Target, a YCII-related domain-containing protein from core chlorophytes: MASAAAAPPPTKYFLLEYKYVPDILEKRGPFRAAHIEGAKKQAEAGKMVLGGAFGESPEGALFVFRDTTAEEVEKFVQADPYVQNGLVPSWKIKPYAVVVGPHA

Starting antibody Fv (chains numbered sequentially; H: heavy, L: light, target residues unprefixed): VH: EVQLVESGGGLVQPGGSLRLSCAASGFTISFRFIHWVRQSPGKGLEWVARIYPSNGNARYADSVKGRFTISADTSKNTAYLQMNSLRAEDTAIYYCSRFPSPRNDSDDYWGQGTLVTVSS VL: DIQMTQSPILLSASVGDRVTITCRASQDIYDVLAWYQQRTNGSPRLLIYSASSLYSGVPSRFSGSRSGTDFTLTISSLQPEDIADYYCQQGYGALYTFGAGTKVEIK

Computed backbone of the complex, before any changes:
Amino acid sequence: MASAAAAPPPTKYFLLEYKYVPDILEKRGPFRAAHIEGAKKQAEAGKMVLGGAFGESPEGALFVFRDTTAEEVEKFVQADPYVQNGLVPSWKIKPYAVVVGPHA
Amino acid sequence: EVQLVESGGGLVQPGGSLRLSCAASGFTISFRFIHWVRQSPGKGLEWVARIYPSNGNARYADSVKGRFTISADTSKNTAYLQMNSLRAEDTAIYYCSRFPSPRNDSDDYWGQGTLVTVSS
Amino acid sequence: DIQMTQSPILLSASVGDRVTITCRASQDIYDVLAWYQQRTNGSPRLLIYSASSLYSGVPSRFSGSRSGTDFTLTISSLQPEDIADYYCQQGYGALYTFGAGTKVEIK
Repeated sequence: MASAAAAPPPTKYFLLEYKYVPDILEKRGPFRAAHIEGAKKQAEAGKMVLGGAFGESPEGALFVFRDTTAEEVEKFVQADPYVQNGLVPSWKIKPYAVVVGPHA
Repeated sequence: EVQLVESGGGLVQPGGSLRLSCAASGFTISFRFIHWVRQSPGKGLEWVARIYPSNGNARYADSVKGRFTISADTSKNTAYLQMNSLRAEDTAIYYCSRFPSPRNDSDDYWGQGTLVTVSS
Repeated sequence: DIQMTQSPILLSASVGDRVTITCRASQDIYDVLAWYQQRTNGSPRLLIYSASSLYSGVPSRFSGSRSGTDFTLTISSLQPEDIADYYCQQGYGALYTFGAGTKVEIK
């Protein structure tokens, strides 16, 4: 009877994508410092490999988490002042398989 | 096990007030959205309010804005719905819920509901 | 103010039938839509999240799909235990709206 502890689980990554409201630049001011600080704490804890905005306006944000669970990523999302104040109408959390790069 | 238990429902006259409680066990409410959703025979399910208990950030449906207040006491692991200026159309079963849906498959938990009847 | 128009209100079908319930959103909500089941005297239960993703423990005969602002819940082979009310729910932004519901019966 082999135990689960005999084989360490592979590193788990999660992709978190935000969709921003179209007027995010106009609205984010009161919340941006706390939003950035929350992401920085995750990075300092080794839980966030990469985080940034994409698109011209920007359209959204993409975050790569490691050594975590979907539930823990959801807690990050719900703590985010951008989410709490309606600046992120949609987000997705997906398992992410890293096959190339310094984190593979 | 995760449980949400609503209490405080009852019969109240129009214009009256009532406070509902949602006692949580099996998890800490501080860092999760807690919702109130109500259900009446003529309207089905209707979302009422949401709170993030750690900082008190709250959102309300237009139908209750100005009359209802959602709050939480994290030391008691309990959320509340203070209902003022009650109307007959507020008659419903009130559910407390921890749902992240429709966004991902973490944490869909609902209480059994508490009945509020607003009638003279 | 996002409205969800759900149809049909009442659906009668036989065991084994493929049944389809639809919701239309009044504006683009992307895939931020869930489907709930509620049996008589029960609390709501999540079936589908993100328009098409099956919630843990839900039978694989349930599926969801999206075409623009039109969303569909499908039960590929209706079972007796699927007698219930079904609701769509949007959560785009910090506000939430349910459809009016569909009662599913077996004939």

All structures and binding effects were computed rather than measured.

## Mutant 1

The binder was modified through L:Tyr92Phe/L:Ala94Ser, and its predicted affinity held about steady. L:Phe92 packed on Pro89 as the tyrosine had, suggesting that the hydroxyl was dispensable here. L:Ala94 had only grazed Gly86, and serine made no lasting contact. The starting design was retained.

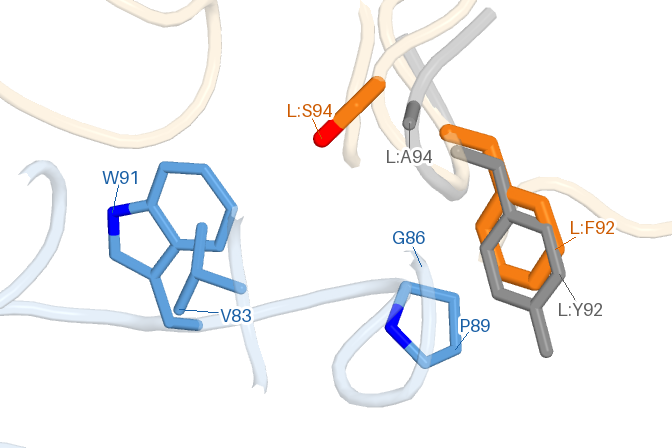
L:Tyr92Phe/L:Ala94Ser with Val83, Gly86, Pro89 and Trp91, with old side chains in gray, new ones in orange and target residues in blue. Here and below, any dashes link polar atoms that lie close in one sampled model; only those that persist from model to model count as bonds in the text.

## Mutant 2

The H:Phe99Glu mutant was predicted to bind less well than the starting design and was dropped. Neither side chain touched the target steadily, so the effect was probably indirect. H:Ser101 gained a hydrogen bond to Glu74, but the backbone hydrogen bonds from H:Phe33 to Gln78 and from L:Gly93 to Pro89 were lost.

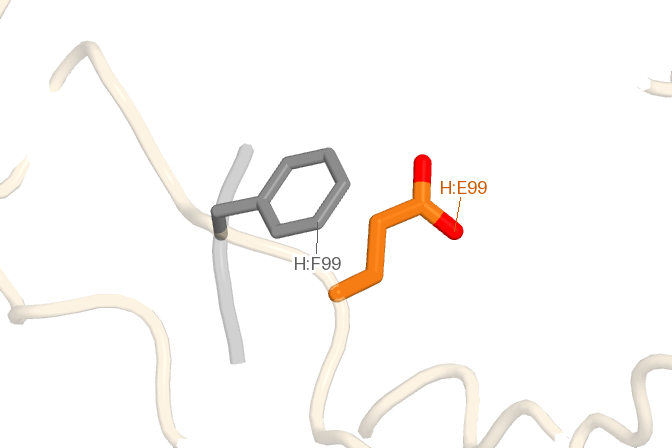
H:Phe99Glu, with no target residue near enough to be drawn.

## Mutant 3

Under H:Phe31Asp/H:Ser101Tyr, predicted binding was better. Where H:Phe31 had merely brushed Lys75 and Gln78, aspartate formed a salt bridge with Lys75. H:Tyr101, replacing a serine without stable contacts, hydrogen-bonded to the Pro89 backbone and lay against Trp91. Charge pairing and longer reach may each have helped, and both substitutions were carried forward.

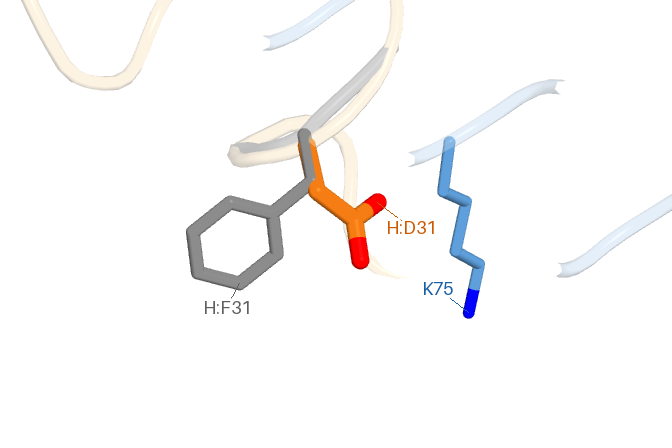
H:Phe31Asp with target Lys75.

## Mutant 4

H:Phe33Ala/L:Val32Ile was modelled next and appeared to impair binding severely. H:Phe33 had rested against Gln78, Val83 and Gln84, and L:Val32 against Ser90. Removing the ring plausibly left a gap, but no reliable complex was obtained, and the bulkier isoleucine may also have contributed. The pair was discarded.

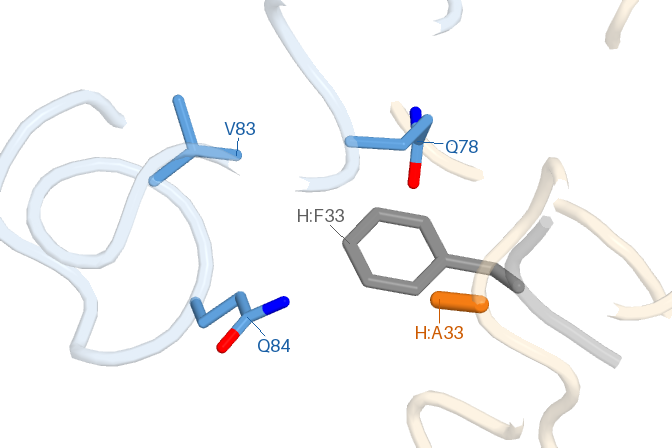
H:Phe33Ala with target Gln78, Val83 and Gln84.

## Mutant 5

Against the best design so far, now mutant 3, H:Phe99Glu won on predicted affinity and was kept. The glutamate only skimmed Gln78, but H:Tyr101 gained packing on Glu71 and Glu74. H:Arg32 lost both a salt bridge with Glu71 and a potentially repulsive approach to Lys75. Since the same substitution had hurt in mutant 2, its benefit apparently depended on H:Asp31, H:Tyr101 or both.

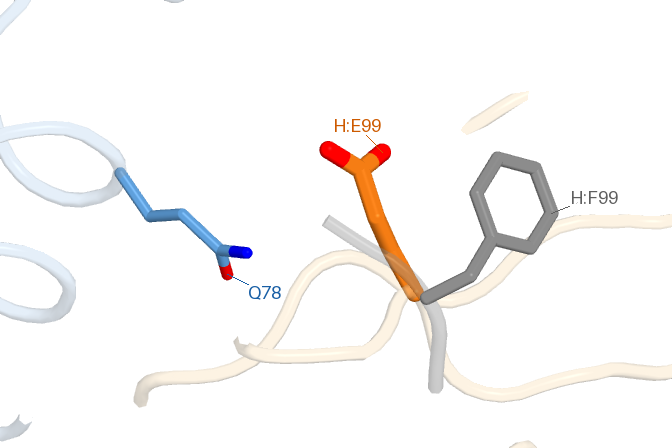
H:Phe99Glu with target Gln78.

## Mutant 6

Under H:Asn55Glu/L:Tyr30Val, computed affinity went down sharply, and the pair was rejected. H:Asn55 had hydrogen-bonded to Gln84, while L:Tyr30 had lain against Lys19 and Ser90. A longer, charged side chain or the missing ring could have disrupted these contacts, but the mutant's placement was too uncertain to tell.

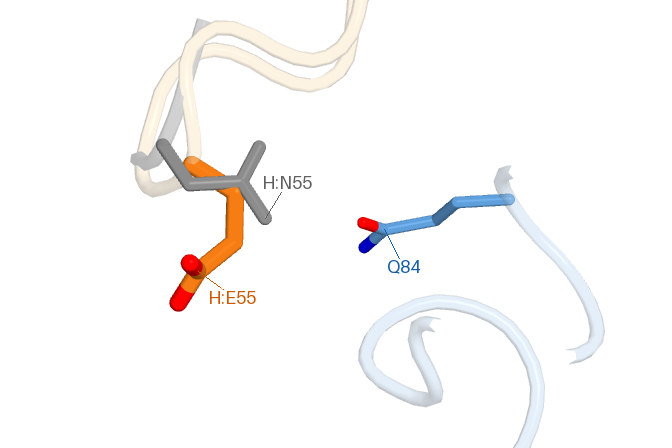
H:Asn55Glu overlaid on the earlier design's pose, with target Gln84.

## Mutant 7

With H:Tyr101Trp introduced, the binder's predicted affinity fell. Tryptophan covered the same helical residues as tyrosine: Glu71, Glu74, Lys75 and Gln78. However, the backbone hydrogen bonds from H:Phe33 to Gln78 and from H:Arg103 to Glu74 disappeared, suggesting that the larger ring displaced its neighbours. Tyrosine was retained.

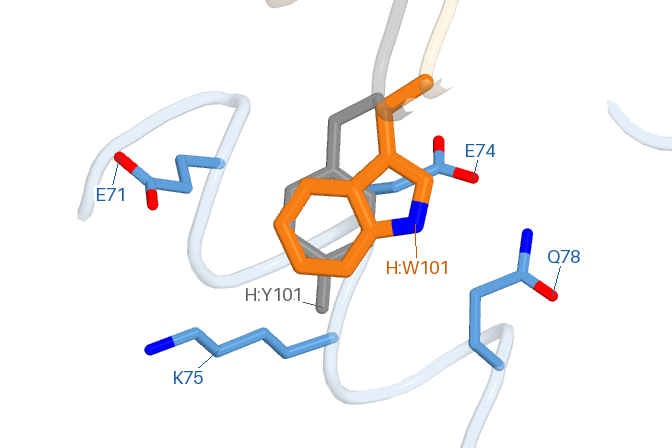
H:Tyr101Trp with target Glu71, Glu74, Lys75 and Gln78.

## Mutant 8

The H:Phe33His/L:Asp31Tyr mutant was predicted to associate far more weakly than the best design so far and was set aside. It placed a smaller, polar ring where H:Phe33 had packed on Gln78 and Gln84, and removed the carboxylate that had bound Ser90 and Lys92. No dependable structure emerged, and either change could have been responsible.

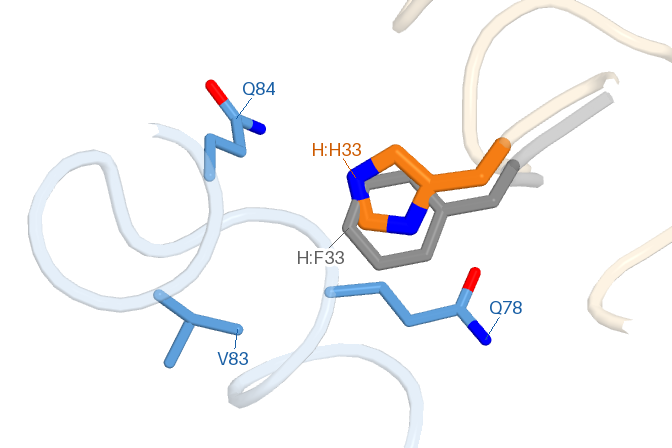
H:Phe33His overlaid on the earlier design's pose, with target Gln78, Val83 and Gln84.

## Mutant 9

Under H:Asn55Ser/L:Tyr92Gly, modelled binding was much worse, and neither substitution was kept. H:Ser55 preserved the hydrogen bond to Gln84, whereas L:Gly92 gave up most of the packing on Pro89. H:Arg59 also lost its hold on Asn85. Given the tolerance of phenylalanine in mutant 1, loss of the ring seemed the likelier cause, although it was not tested alone.

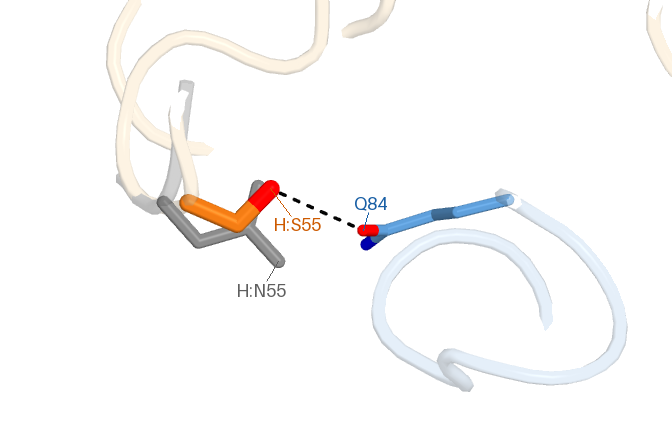
H:Asn55Ser with target Gln84.

## Mutant 10

When modelled, H:Phe33Leu/H:Pro102Glu appeared to weaken binding greatly and was not adopted. The complex could not be predicted with confidence. Leucine may have fitted Gln78 and Gln84 less well than a flat ring. Replacing H:Pro102, which had lightly touched Glu74, may also have loosened the loop and brought like charges together.

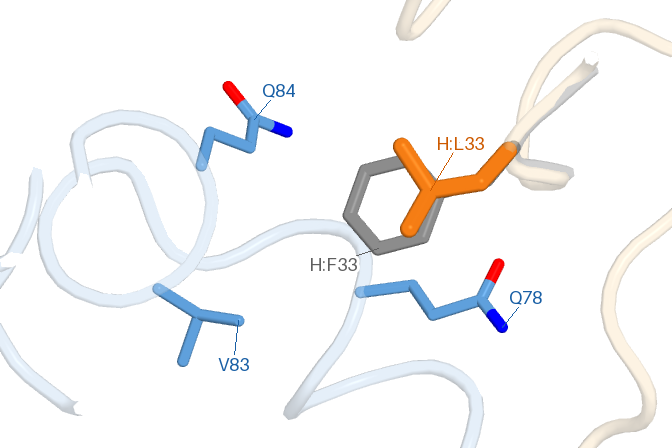
H:Phe33Leu overlaid on the earlier design's pose, with target Gln78, Val83 and Gln84.

## Mutant 11

Against the best design so far, H:Tyr101Lys/H:Arg103Glu lost heavily on predicted affinity and was discarded. H:Tyr101 had lain along the helix, while H:Arg103 had hydrogen-bonded to Glu74 and the Ile93 backbone. No credible binding mode was found, but loss of the ring and a new negative charge near Glu74 were both plausible causes.

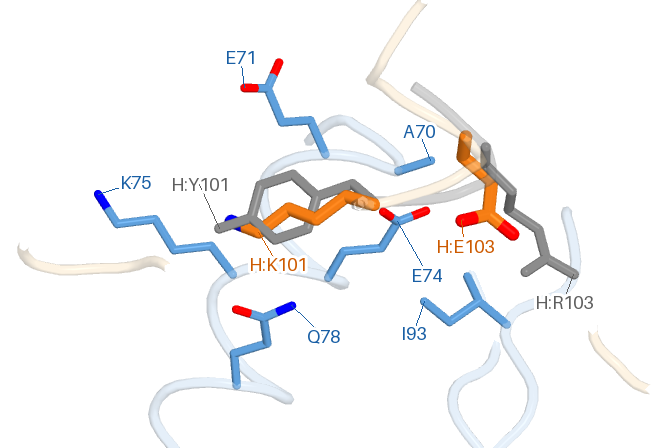
H:Tyr101Lys/H:Arg103Glu overlaid on the earlier design's pose, with target residues including Glu71, Glu74 and Ile93.

## Mutant 12

Under H:Tyr101Ser/H:Arg103Ser, expected affinity dropped steeply, and the pair was rejected. Both serines hydrogen-bonded to Glu74, but the packing on the helix and Ile93 vanished and the binder shifted. H:Phe33 also lost its backbone bond to Gln78. Small polar groups apparently could not replace the surface covered by the larger side chains.

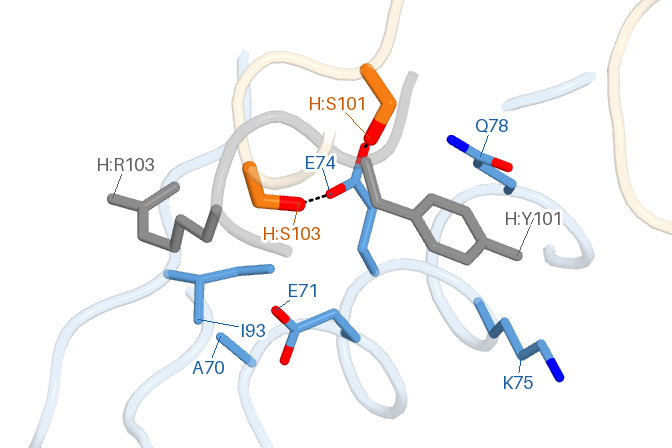
H:Tyr101Ser/H:Arg103Ser with target residues including Glu74, Gln78 and Ile93.

## Mutant 13

The binder was altered through H:Tyr101Leu alone, and its computed affinity fell. Leucine still touched Glu71, Glu74 and Lys75 but no longer packed on Gln78. The same backbone hydrogen bonds were lost as with tryptophan, suggesting that the site favored tyrosine's particular shape over hydrophobic bulk in general. Mutant 5 remained the best design so far.

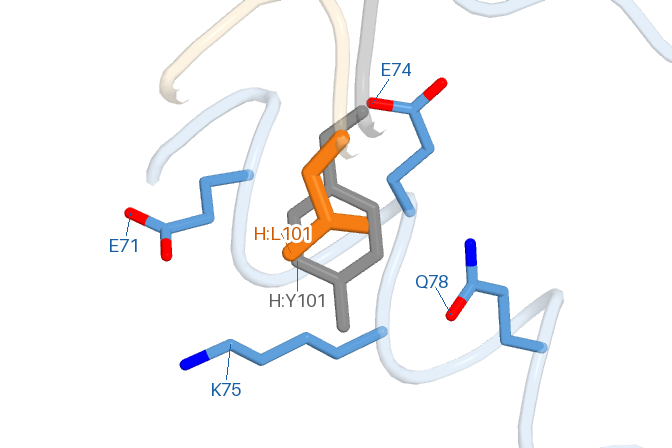
H:Tyr101Leu with target Glu71, Glu74, Lys75 and Gln78.

## Mutant 14

The H:Tyr52Leu/H:Arg103Tyr mutant was predicted to bind far less well than the best design so far and was dropped. It removed both the H:Tyr52 ring that had covered Gln78, Ala79 and Gln84 and the flexible arginine spanning Glu74 and Ile93. Its position on the target was unresolved, and neither loss could be singled out.

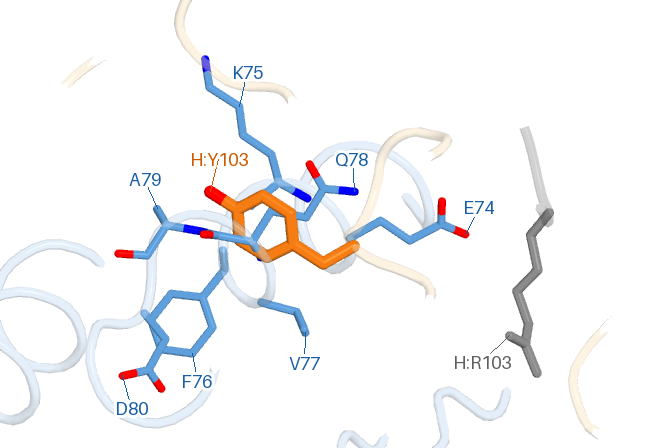
H:Arg103Tyr overlaid on the earlier design's pose, with target residues Glu74 through Asp80.

## Mutant 15

Under L:Tyr30Asp/L:Ala94Val, predicted binding improved. L:Asp30 gave up the tyrosine's packing on Lys19 but stayed against Ser90 and hydrogen-bonded to it. L:Val94, like alanine, made only glancing contacts, now including Asn85. Nearby, L:Gly93 regained its backbone hydrogen bond with Pro89. Together the substitutions may have seated the light chain better, and both were carried forward.

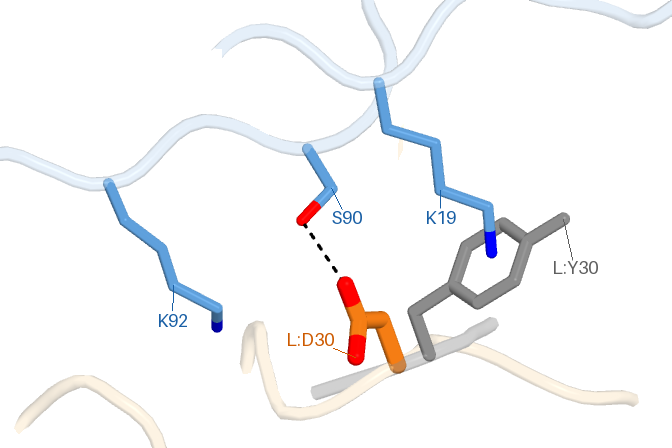
L:Tyr30Asp with target Lys19, Ser90 and Lys92.

## Mutant 16

H:Asp105Ser/L:Asp31Asn was modelled on mutant 15, appeared to enhance binding and was kept. Neither H:Asp105 nor its replacement contacted the target consistently, and L:Asn31 lost the aspartate's salt bridge with Lys92. H:Arg103 gained packing on Ala70, while H:Asp31 lost its bridge to Lys75. These contacts did not explain the gain, although reduced negative charge on the loop facing Glu71 and Glu74 may have helped.

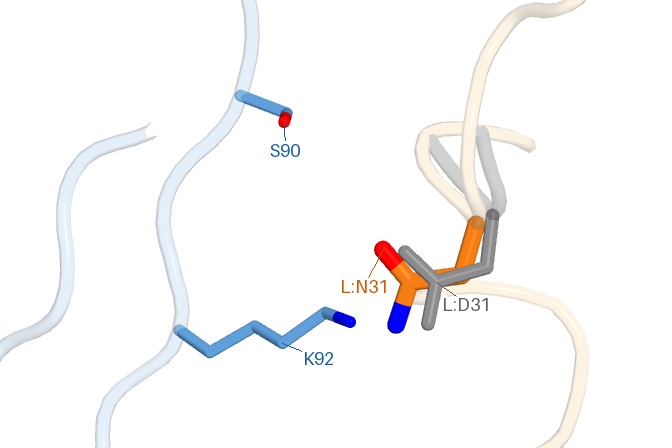
L:Asp31Asn with target Ser90 and Lys92.

## Final design and target preferences

Mutant 16 was the best design overall: VH: EVQLVESGGGLVQPGGSLRLSCAASGFTISDRFIHWVRQSPGKGLEWVARIYPSNGNARYADSVKGRFTISADTSKNTAYLQMNSLRAEDTAIYYCSREPYPRNSSDDYWGQGTLVTVSS VL: DIQMTQSPILLSASVGDRVTITCRASQDIDNVLAWYQQRTNGSPRLLIYSASSLYSGVPSRFSGSRSGTDFTLTISSLQPEDIADYYCQQGYGVLYTFGAGTKVEIK

It carried H:Phe31Asp/H:Phe99Glu/H:Ser101Tyr/H:Asp105Ser and L:Tyr30Asp/L:Asp31Asn/L:Ala94Val. Its interface was modelled confidently, and its predicted binding was far better than that of the starting design.

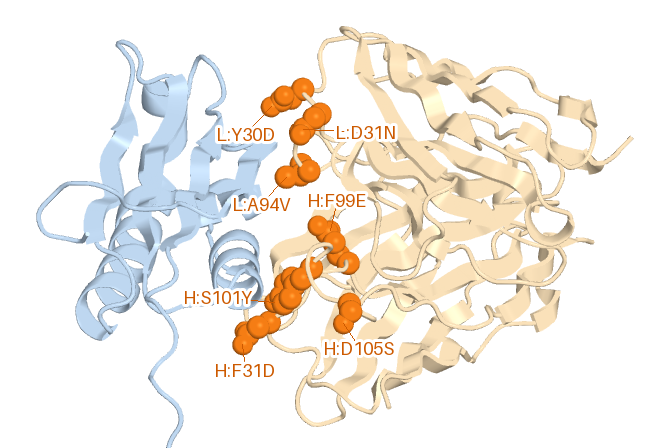
The final complex, with the target in pale blue, the binder in pale orange and side chains differing from the start as orange spheres.

The predictions favored aromatic side chains against the target's helical surface: H:Tyr101 along Glu71, Glu74, Lys75 and Gln78, and H:Phe33 and H:Tyr52 around Gln78 and Gln84. The evidence was clearest for H:Tyr101, which outperformed tryptophan and leucine in single substitutions. Polar H:Arg50, H:Asn55, H:Asn57 and H:Arg59 supplied hydrogen bonds to Gln84 and Asn85, while the long, basic H:Arg103 paired with Glu74 and packed on Ala70 and Ile93. H:Glu99 helped only after H:Asp31 and H:Tyr101 were in place.

On the light chain, the predictions favored a ring at L:92 over Pro89, a backbone hydrogen bond from L:Gly93, and acidic L:Asp28 and L:Asp30 opposite Lys19 and Lys92, although not every salt bridge needed preserving. They argued against replacing H:Tyr101 and, on the evidence of paired substitutions only, against replacing H:Phe33, H:Tyr52 or H:Arg103 or removing the ring at L:92.